Researcher: What stands out on this target is a phenylalanine on a helix that takes side chains from two separate loops of the starting nanobody. The target is a DUF6922 domain-containing protein from bacteria. Numbering runs sequentially along each chain.

Target sequence: MSNNNEILQQLSKHLFWDVDISEVDVEKHVRFIVERVVTRGNLNDFKLLLKTYTKKMIAQNVVKIRSLDKKTINFLSIYFDIDKKDFRCYS

Starting nanobody: EVQLVESGGGQVETGGSLRLSCQASGSISDYLILAWFRQRPGKEREFVATIETDNGDTTYGSSVKGRFTISRDNAKSTVYLQMNSLKPEDTAVYYCYASAFVRQSWGQGTQVTVSS

In silico complex, binder last:
């Protein structure tokens, strides 16, 4: 497993404005972290995500996000080689 | 932000080949992924090919795999699409795409027409 505290300290602080970051667990809260980075993060945050999780693990979580804009779905579809119809929020 | 300009489109017969070029105004090495998309008449814009900038890994749409090859030249800030064994179904406007996650840039497109 990746360094739990180190990635959370390096991510943009605004991603977790509404939670106690000390209670966030990189292994337990994968979808939460992935969703925050993908919807609100910057490039550096996304690169940290790639260093922390495998592409397969990230792909499995992004398809479950309830709300993504079209531009974000397009990028994720391209980068992770995901059929847009496999996104929960596509329709 | 980079500007992308496609060229190399035109008319070609079935079975022929074309090479598309996409010239970037800035450095393409600053992006995560470079890609080609196309829009066939009456259809949505669809994925054709990608190349990851860090490792050169490529991915292709099923309808073009084995016939099309994406490549790049970082020194010339150029992305290429080599299109072989062209079919009438490949007739479309082809768009160059570059993404650094949030930032995404599209070219204006170049027309490819494949005649019977």
């Amino acid at each position: 497993m990746s360094n739990n505290n180190e990635i959370l300290q390096q991510l943009s602080k605004h991603l977790f404005w509404d939670v106690d970051i000390s209670e966030v667990d990189v292994e337990k809260h994968v979808r939460f972290i992935v969703e925050r980075v993908v919807t609100r993060g910057n490039l550096n945050d996304f690169k940290l995500l790639l260093k922390t999780y495998t592409k397969k693990m990230i792909a499995q979580n992004v398809v479950k996000i309830r709300s993504l804009d079209k531009k974000t779905i397009n990028f994720l579809s391209i980068y992770f080689d995901i059929d847009k119809k496999d996104f929960r929020c596509y329709s | 932000e980079v500007q992308l300009v496609e060229s190399g489109g035109g008319q070609v017969e079935t079975g022929g080949s074309l090479r598309l070029s996409c010239q970037a105004s800035g450095s393409i090495s600053d992006y995560l992924i470079l890609a080609w998309f196309r829009q066939r008449p009456g259809k949505e814009r669809e994925f054709v090919a990608t190349i990851e900038t860090d490792n050169g890994d490529t991915t292709y749409g099923s309808s073009v795999k084995g016939r099309f090859t994406i490549s790049r030249d970082n020194a010339k800030s150029t992305v290429y699409l080599q299109m072989n064994s062209l079919k009438p179904e490949d007739t479309a406007v082809y768009y160059c795409y570059a993404s650094a996650f949030v930032r995404q840039s599209w070219g204006q497109g170049t027309q490819v027409t494949v005649s019977s």

Modeller: That residue is the target's Phe75. In the starting model it meets the nanobody's Leu32 from CDR1 and Ser99 and Phe101 from CDR3. Around it lie the target's Leu43, Phe46, Ile78 and Tyr79, with Lys55 and Lys71 adding positive charge. Everything here, structures and verdicts alike, is computed: a structure prediction model's interface score ranks each mutant, and no assay has tested any of them.

Researcher: Start with Phe101 in CDR3, which packs against the target's Val38, Asn42, Leu43, Phe46 and Phe75. What does F101Y do?

Modeller: It comes out behind in the prediction, so the starting design remains the incumbent. The mutant's pose is too uncertain to read contacts from. Tyrosine keeps the ring but adds a hydroxyl, and that extra polarity probably sits poorly among mostly greasy neighbours.

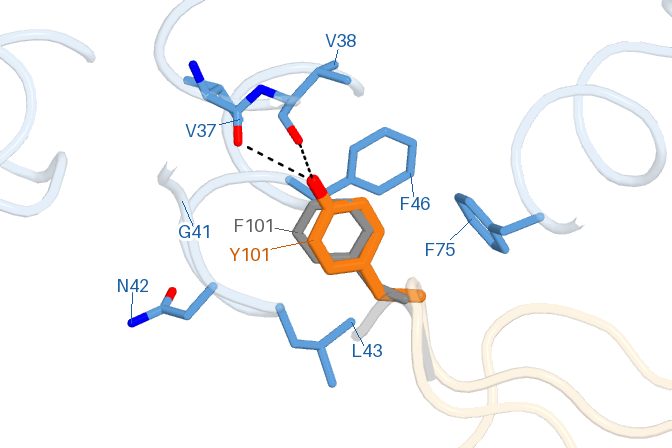
F101Y, with the old side chain in gray, the new one in orange and target residues including Leu43, Phe46 and Phe75 in blue. These views use one predicted model apiece and draw its polar contacts as dashes; only those that persist from model to model count as bonds in the text.

Researcher: Next, E52N + V102R. Glu52 in CDR2 forms a salt bridge with the target's Lys55, while Val102 in CDR3 makes only marginal contact with Gly41 and Lys71.

Modeller: The modelled interface improves, and this mutant becomes the incumbent. Asn52 gives up the salt bridge and packs against the target's Tyr79. The Arg102 side chain hydrogen-bonds to the target's backbone at Val38, Thr39 and Gly41, which valine cannot do; that probably helps, though the two replacements aren't separated. Nearby, Tyr97 gains a hydrogen bond to the target's Asn74.

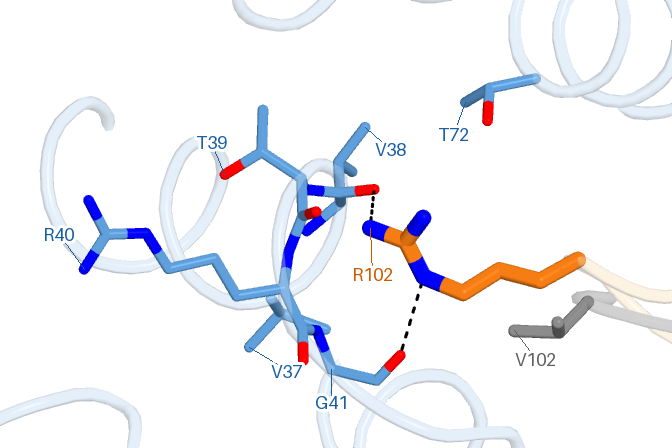
V102R beside the target's Val38, Thr39, Arg40 and Gly41.

Researcher: Now I33F + Y97T. Ile33 in CDR1 packs on the target's Phe75, Ile78 and Tyr79; Tyr97 in CDR3 packs on Ile78 and bonds to Asn74.

Modeller: This pair is predicted to be badly damaging, and the incumbent stays. Phe33 keeps all three of its predecessor's contacts, but Thr97 has no steady contact with the target. Losing tyrosine's large aromatic surface is the likelier cause, though the pair was only modelled together.

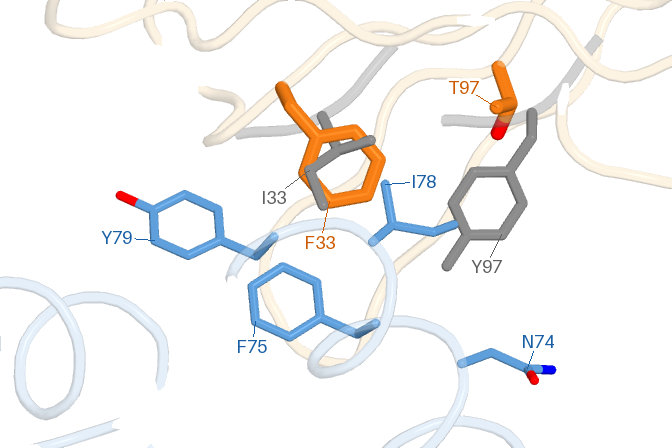
I33F and Y97T near the target's Asn74, Phe75, Ile78 and Tyr79.

Researcher: What about D30Y + S99R + A100V? In the incumbent, Asp30 in CDR1 and Ala100 in CDR3 only graze the target's Leu43, and Ser99 only grazes Phe75.

Modeller: It falls far behind in the prediction, and the incumbent is kept. None of the three new side chains is placed reliably. Each is bulkier than the one it replaces, so crowding is a reasonable suspicion, but the blame can't be divided.

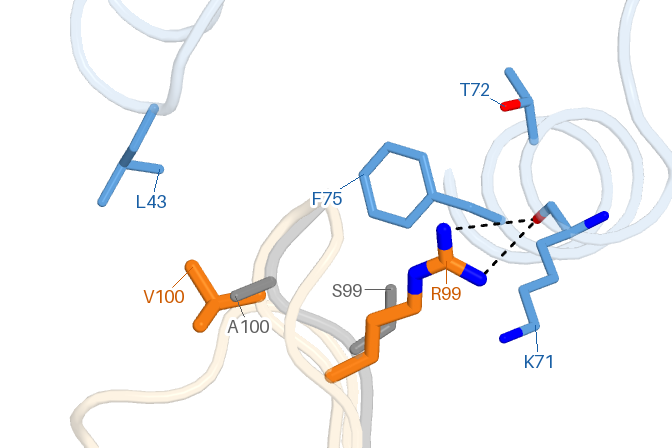
S99R and A100V near the target's Leu43, Lys71, Thr72 and Phe75.

Researcher: Consider Y97L + S99F, which takes the tyrosine from Ile78 and Asn74 and puts an aromatic ring opposite Phe75.

Modeller: The modelled interface deteriorates sharply, so nothing carries forward. Neither new side chain has a dependable position. Leucine is greasy enough for the target's Ile78 but can't hydrogen-bond to Asn74 through its side chain, which may be part of the loss.

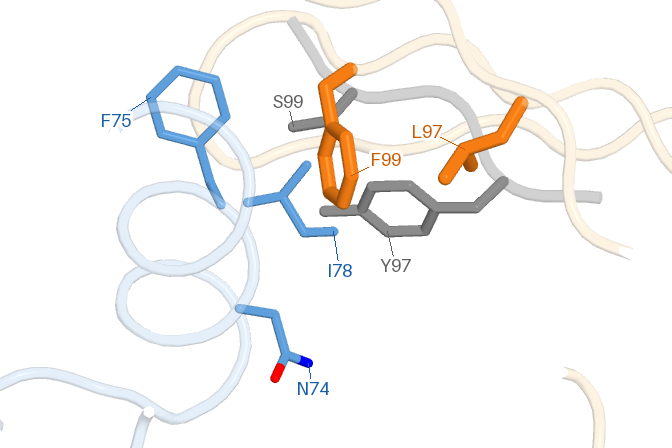
Y97L and S99F near the target's Asn74, Phe75 and Ile78.

Researcher: Then T50A + S99F + F101L. Thr50 in CDR2 packs on the target's Ile78, and the other two positions face Phe75.

Modeller: It is expected to hurt, and by a wide margin; the incumbent holds. Phe99 does pack on the target's Phe75 and Lys71, but Leu101 loses Val38 and Leu43, Ala50 hardly reaches Ile78, and Tyr97 drops both its contacts. A bulky residue at 99 may be displacing its neighbours, though the three replacements can't be told apart.

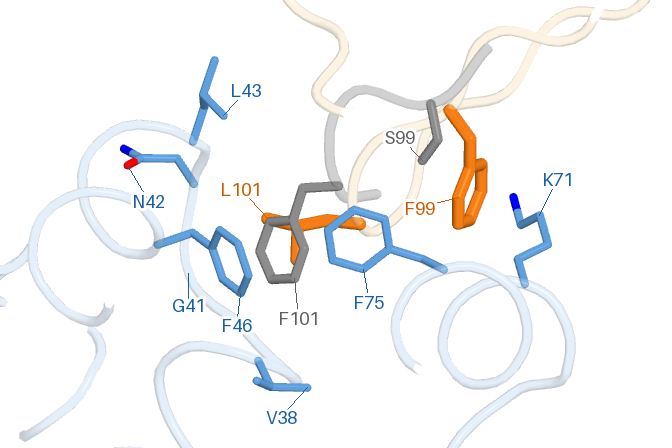
S99F and F101L near the target's Asn42, Leu43, Phe46, Lys71 and Phe75.

Researcher: Try S99A alone, going smaller where serine only grazes the target's Phe75.

Modeller: This one comes out ahead in the prediction and becomes the incumbent. Ala99 now packs on Phe75, and the Gln104 side chain regains a hydrogen bond to the target's backbone at Lys71. Being a lone replacement, it earns the credit: a small, nonpolar side chain plausibly suits the ring better than a hydroxyl.

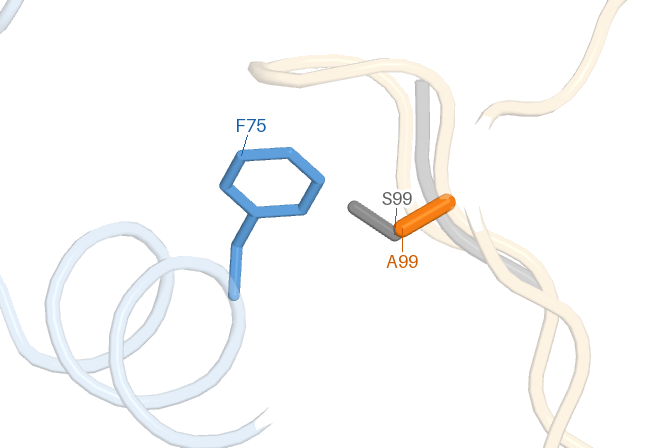
S99A facing the target's Phe75.

Researcher: How does I33V + T53V fare? Ile33 sits over Phe75, Ile78 and Tyr79, whereas Thr53 in CDR2 has no steady contact.

Modeller: It is predicted to be tolerated, level with the incumbent, which therefore stays. Val33 keeps all three target contacts, and Val53 still touches nothing steadily. Valine is only slightly smaller than isoleucine and just as greasy, which fits a neutral result.

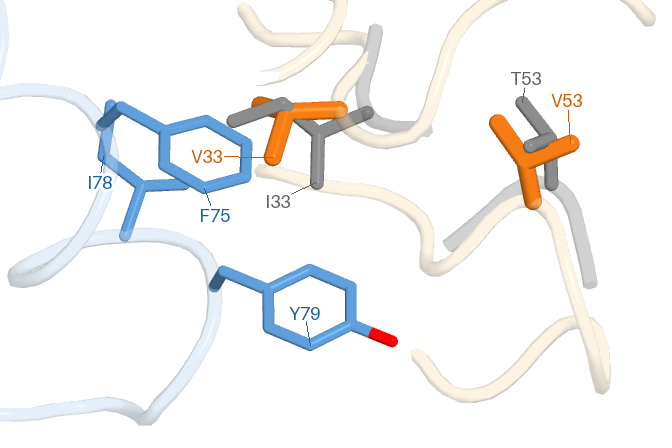
I33V and T53V near the target's Phe75, Ile78 and Tyr79.

Researcher: T53V returns in T53V + D57E + R103D. Asp57 is in CDR2 and Arg103 in CDR3, and none of the three positions holds the target steadily.

Modeller: Together they are predicted to be advantageous, and the mutant is the new incumbent. The contacts hardly say why: Glu57 just reaches the target's Lys55, while Val53 and Asp103 make no steady contact. Two of the changes make the nanobody more negative opposite a site with several lysines, which may help, but no single replacement can be credited.

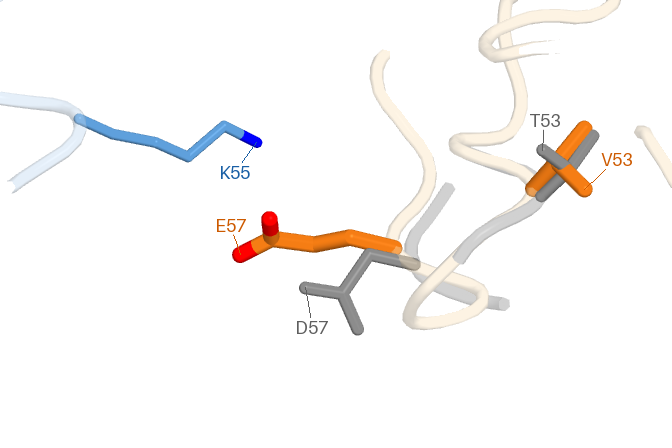
T53V and D57E, with the target's Lys55.

Researcher: Does Y31F matter? Tyr31 is in CDR1, beside Leu32, without steady contact of its own.

Modeller: No real change: the mutant ranks level, so the incumbent stays. Phe31 doesn't touch the target steadily either. Tyr97 loses its packing on the target's Ile78 while the Arg102 backbone gains a hydrogen bond to Lys71. Removing a hydroxyl that meets nothing on the target would be expected to cost little.

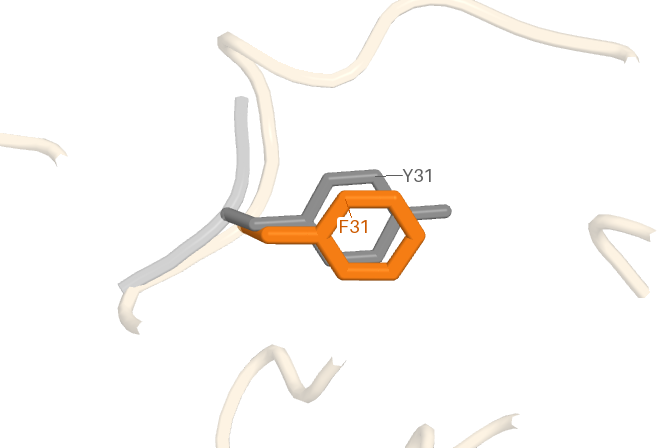
Y31F, where no target residue is close enough to be drawn.

Researcher: Now I33V + N55D + G56N. Asn55 and Gly56 in CDR2 have no steady contacts, but an aspartate could meet the target's Lys55.

Modeller: The mutant comes out behind, leaving the incumbent in place. Asp55 does form the salt bridge with Lys55, but Val33 loses the target's Tyr79 and Asn56 makes no steady contact. Evidently the added charge pairing doesn't offset whatever is lost, and the trio doesn't show which replacement costs most.

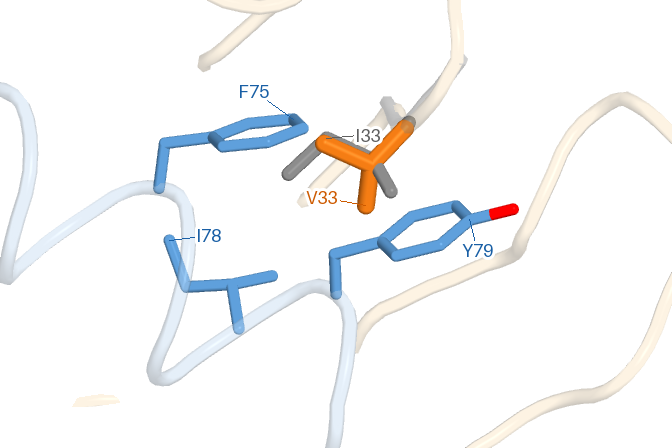
I33V near the target's Phe75, Ile78 and Tyr79.

Researcher: So test N55D by itself?

Modeller: Alone, it is still expected to hurt, and the incumbent survives. The salt bridge to the target's Lys55 forms again and no other contact is listed as lost, so the contacts don't explain the drop. This replacement is unfavourable in its own right.

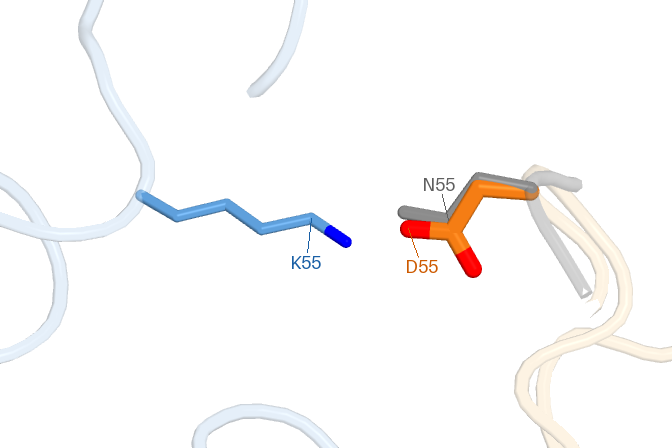
N55D reaching towards the target's Lys55.

Researcher: What of larger rings, L32Y + I33W + F101W? Leu32 packs on the target's Leu43, Phe46, Phe75 and Tyr79, and all three positions lie at the greasy core.

Modeller: That is predicted to be severely damaging, and the incumbent stands. No reliable placement emerges for any of the three. More aromatic surface isn't automatically better; the added bulk probably doesn't fit, though which ring does the harm is unknown.

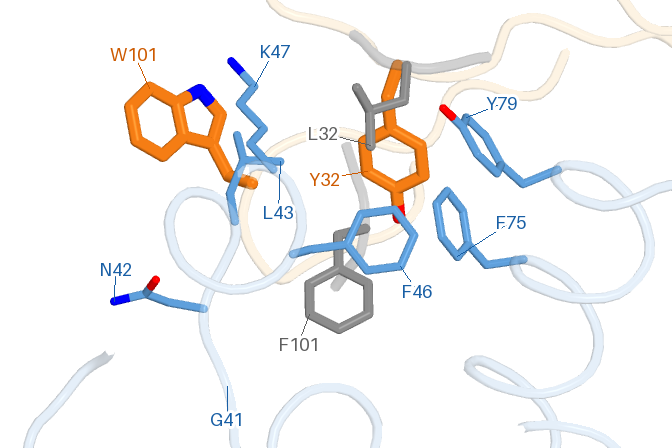
L32Y and F101W laid onto the earlier design's pose, near the target's Leu43, Phe46, Phe75 and Tyr79.

Researcher: Next, I33V + N52D + R102L. Asn52 now only grazes the target's Tyr79, while the Arg102 side chain bonds to the backbone of Val37, Val38, Thr39 and Gly41.

Modeller: The modelled interface deteriorates, so the incumbent is unchanged. Asp52 gains a salt bridge with the target's Lys55, but Val33 keeps only Tyr79. Leu102 packs on Thr72 and cannot replace arginine's side-chain hydrogen bonds, a likely contributor among three replacements.

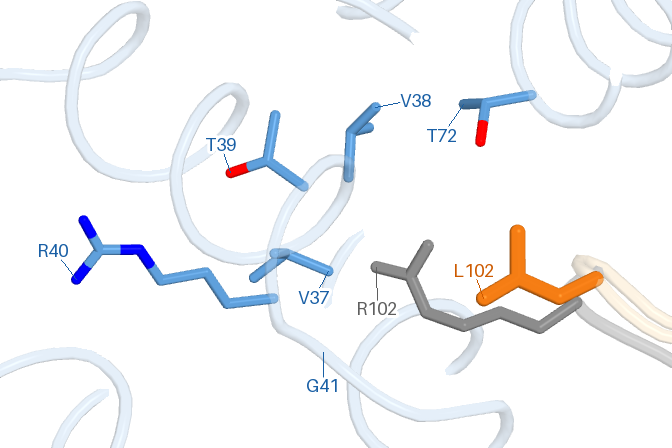
R102L near the target's Val38, Thr39, Gly41 and Thr72.

Researcher: And I33L + N55D + R102I, with another greasy residue at 102?

Modeller: It too lands behind the incumbent, which stays. Leu33 retains the target's Phe75, Ile78 and Tyr79, and Asp55 pairs with Lys55, but Ile102 only brushes its surroundings. Arginine's lost hydrogen bonds again look costly, although N55D already hurts alone.

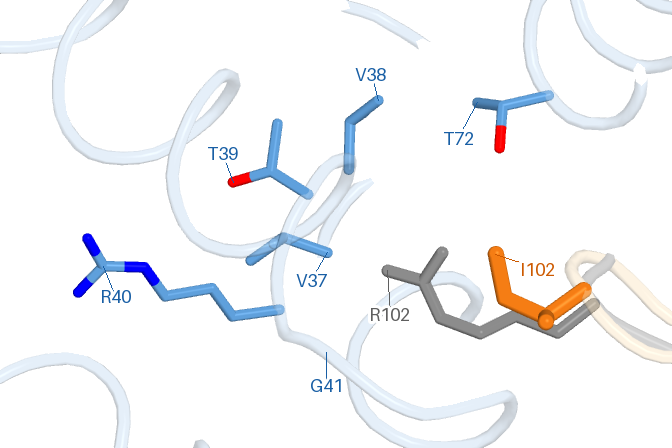
R102I near the target's Val38, Thr39, Gly41 and Thr72.

Researcher: Consider N52H + A99T, changing the residue near Tyr79 and the small one on Phe75.

Modeller: A large predicted loss; the incumbent remains. His52 hydrogen-bonds to the target's Lys55 and packs on Tyr79, and Thr99 still packs on Phe75, yet Thr50 lets go of Ile78. Those gains make the size of the drop hard to explain from contacts.

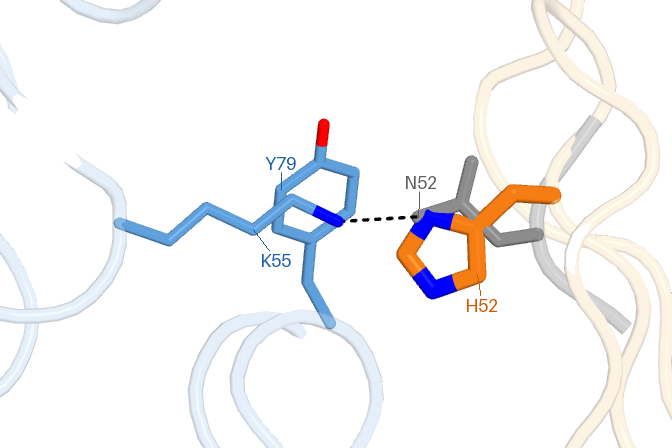
N52H near the target's Lys55 and Tyr79.

Researcher: Then I33P + N55Q + R102D, which puts a proline over Phe75 and reverses the charge at 102?

Modeller: It is predicted to be heavily damaging, and the incumbent is retained. None of the new side chains can be placed with confidence. Aspartate is shorter than arginine and oppositely charged, so it probably can't stand in for it, but the proline may matter as much.

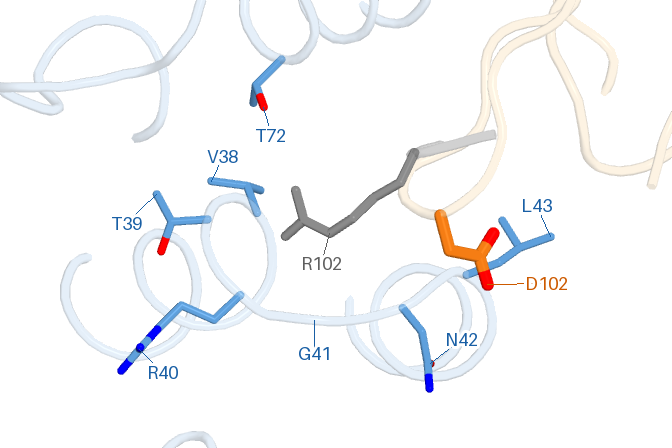
R102D near the target's Val38, Thr39, Arg40 and Gly41.

Researcher: Which design stands, and what does it teach?

Modeller: The best is the T53V + D57E + R103D mutant, which also carries E52N, V102R and S99A. It is predicted to be far ahead of the starting design.

Final nanobody: EVQLVESGGGQVETGGSLRLSCQASGSISDYLILAWFRQRPGKEREFVATINVDNGETTYGSSVKGRFTISRDNAKSTVYLQMNSLKPEDTAVYYCYAAAFRDQSWGQGTQVTVSS

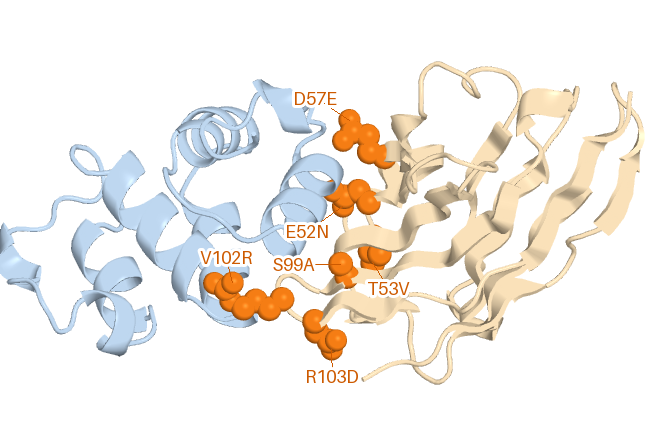
The whole final complex, with the target in pale blue, the nanobody in pale orange and the side chains that differ from the start as orange spheres.

Researcher: So what does this target want from a binder?

Modeller: The predictions favor a greasy centre with a polar rim. On the nanobody, Phe101 fills the patch around the target's Leu43, Phe46 and Phe75; tyrosine alone is worse there, and leucine and tryptophan fail in combinations. Leu32 and Ile33 support it, with valine at 33 tolerated in one pairing. Position 99 wants to be small: alanine helps by itself, while every mutant with something larger there loses, always alongside other replacements.

At the rim, Tyr97 serves the target's Ile78 and Asn74, and both mutants that replace it do badly. Arg102 suits the exposed backbone from Val37 to Gly41; leucine, isoleucine and aspartate all appear in losing mutants, though never alone. Gln104 adds a hold on Lys71.

Avoid crowding the core with larger rings, and don't chase Lys55 for its charge alone: N55D makes that salt bridge and still ranks worse. The gain from Val53, Glu57 and Asp103 belongs to the trio, without a clear contact to explain it.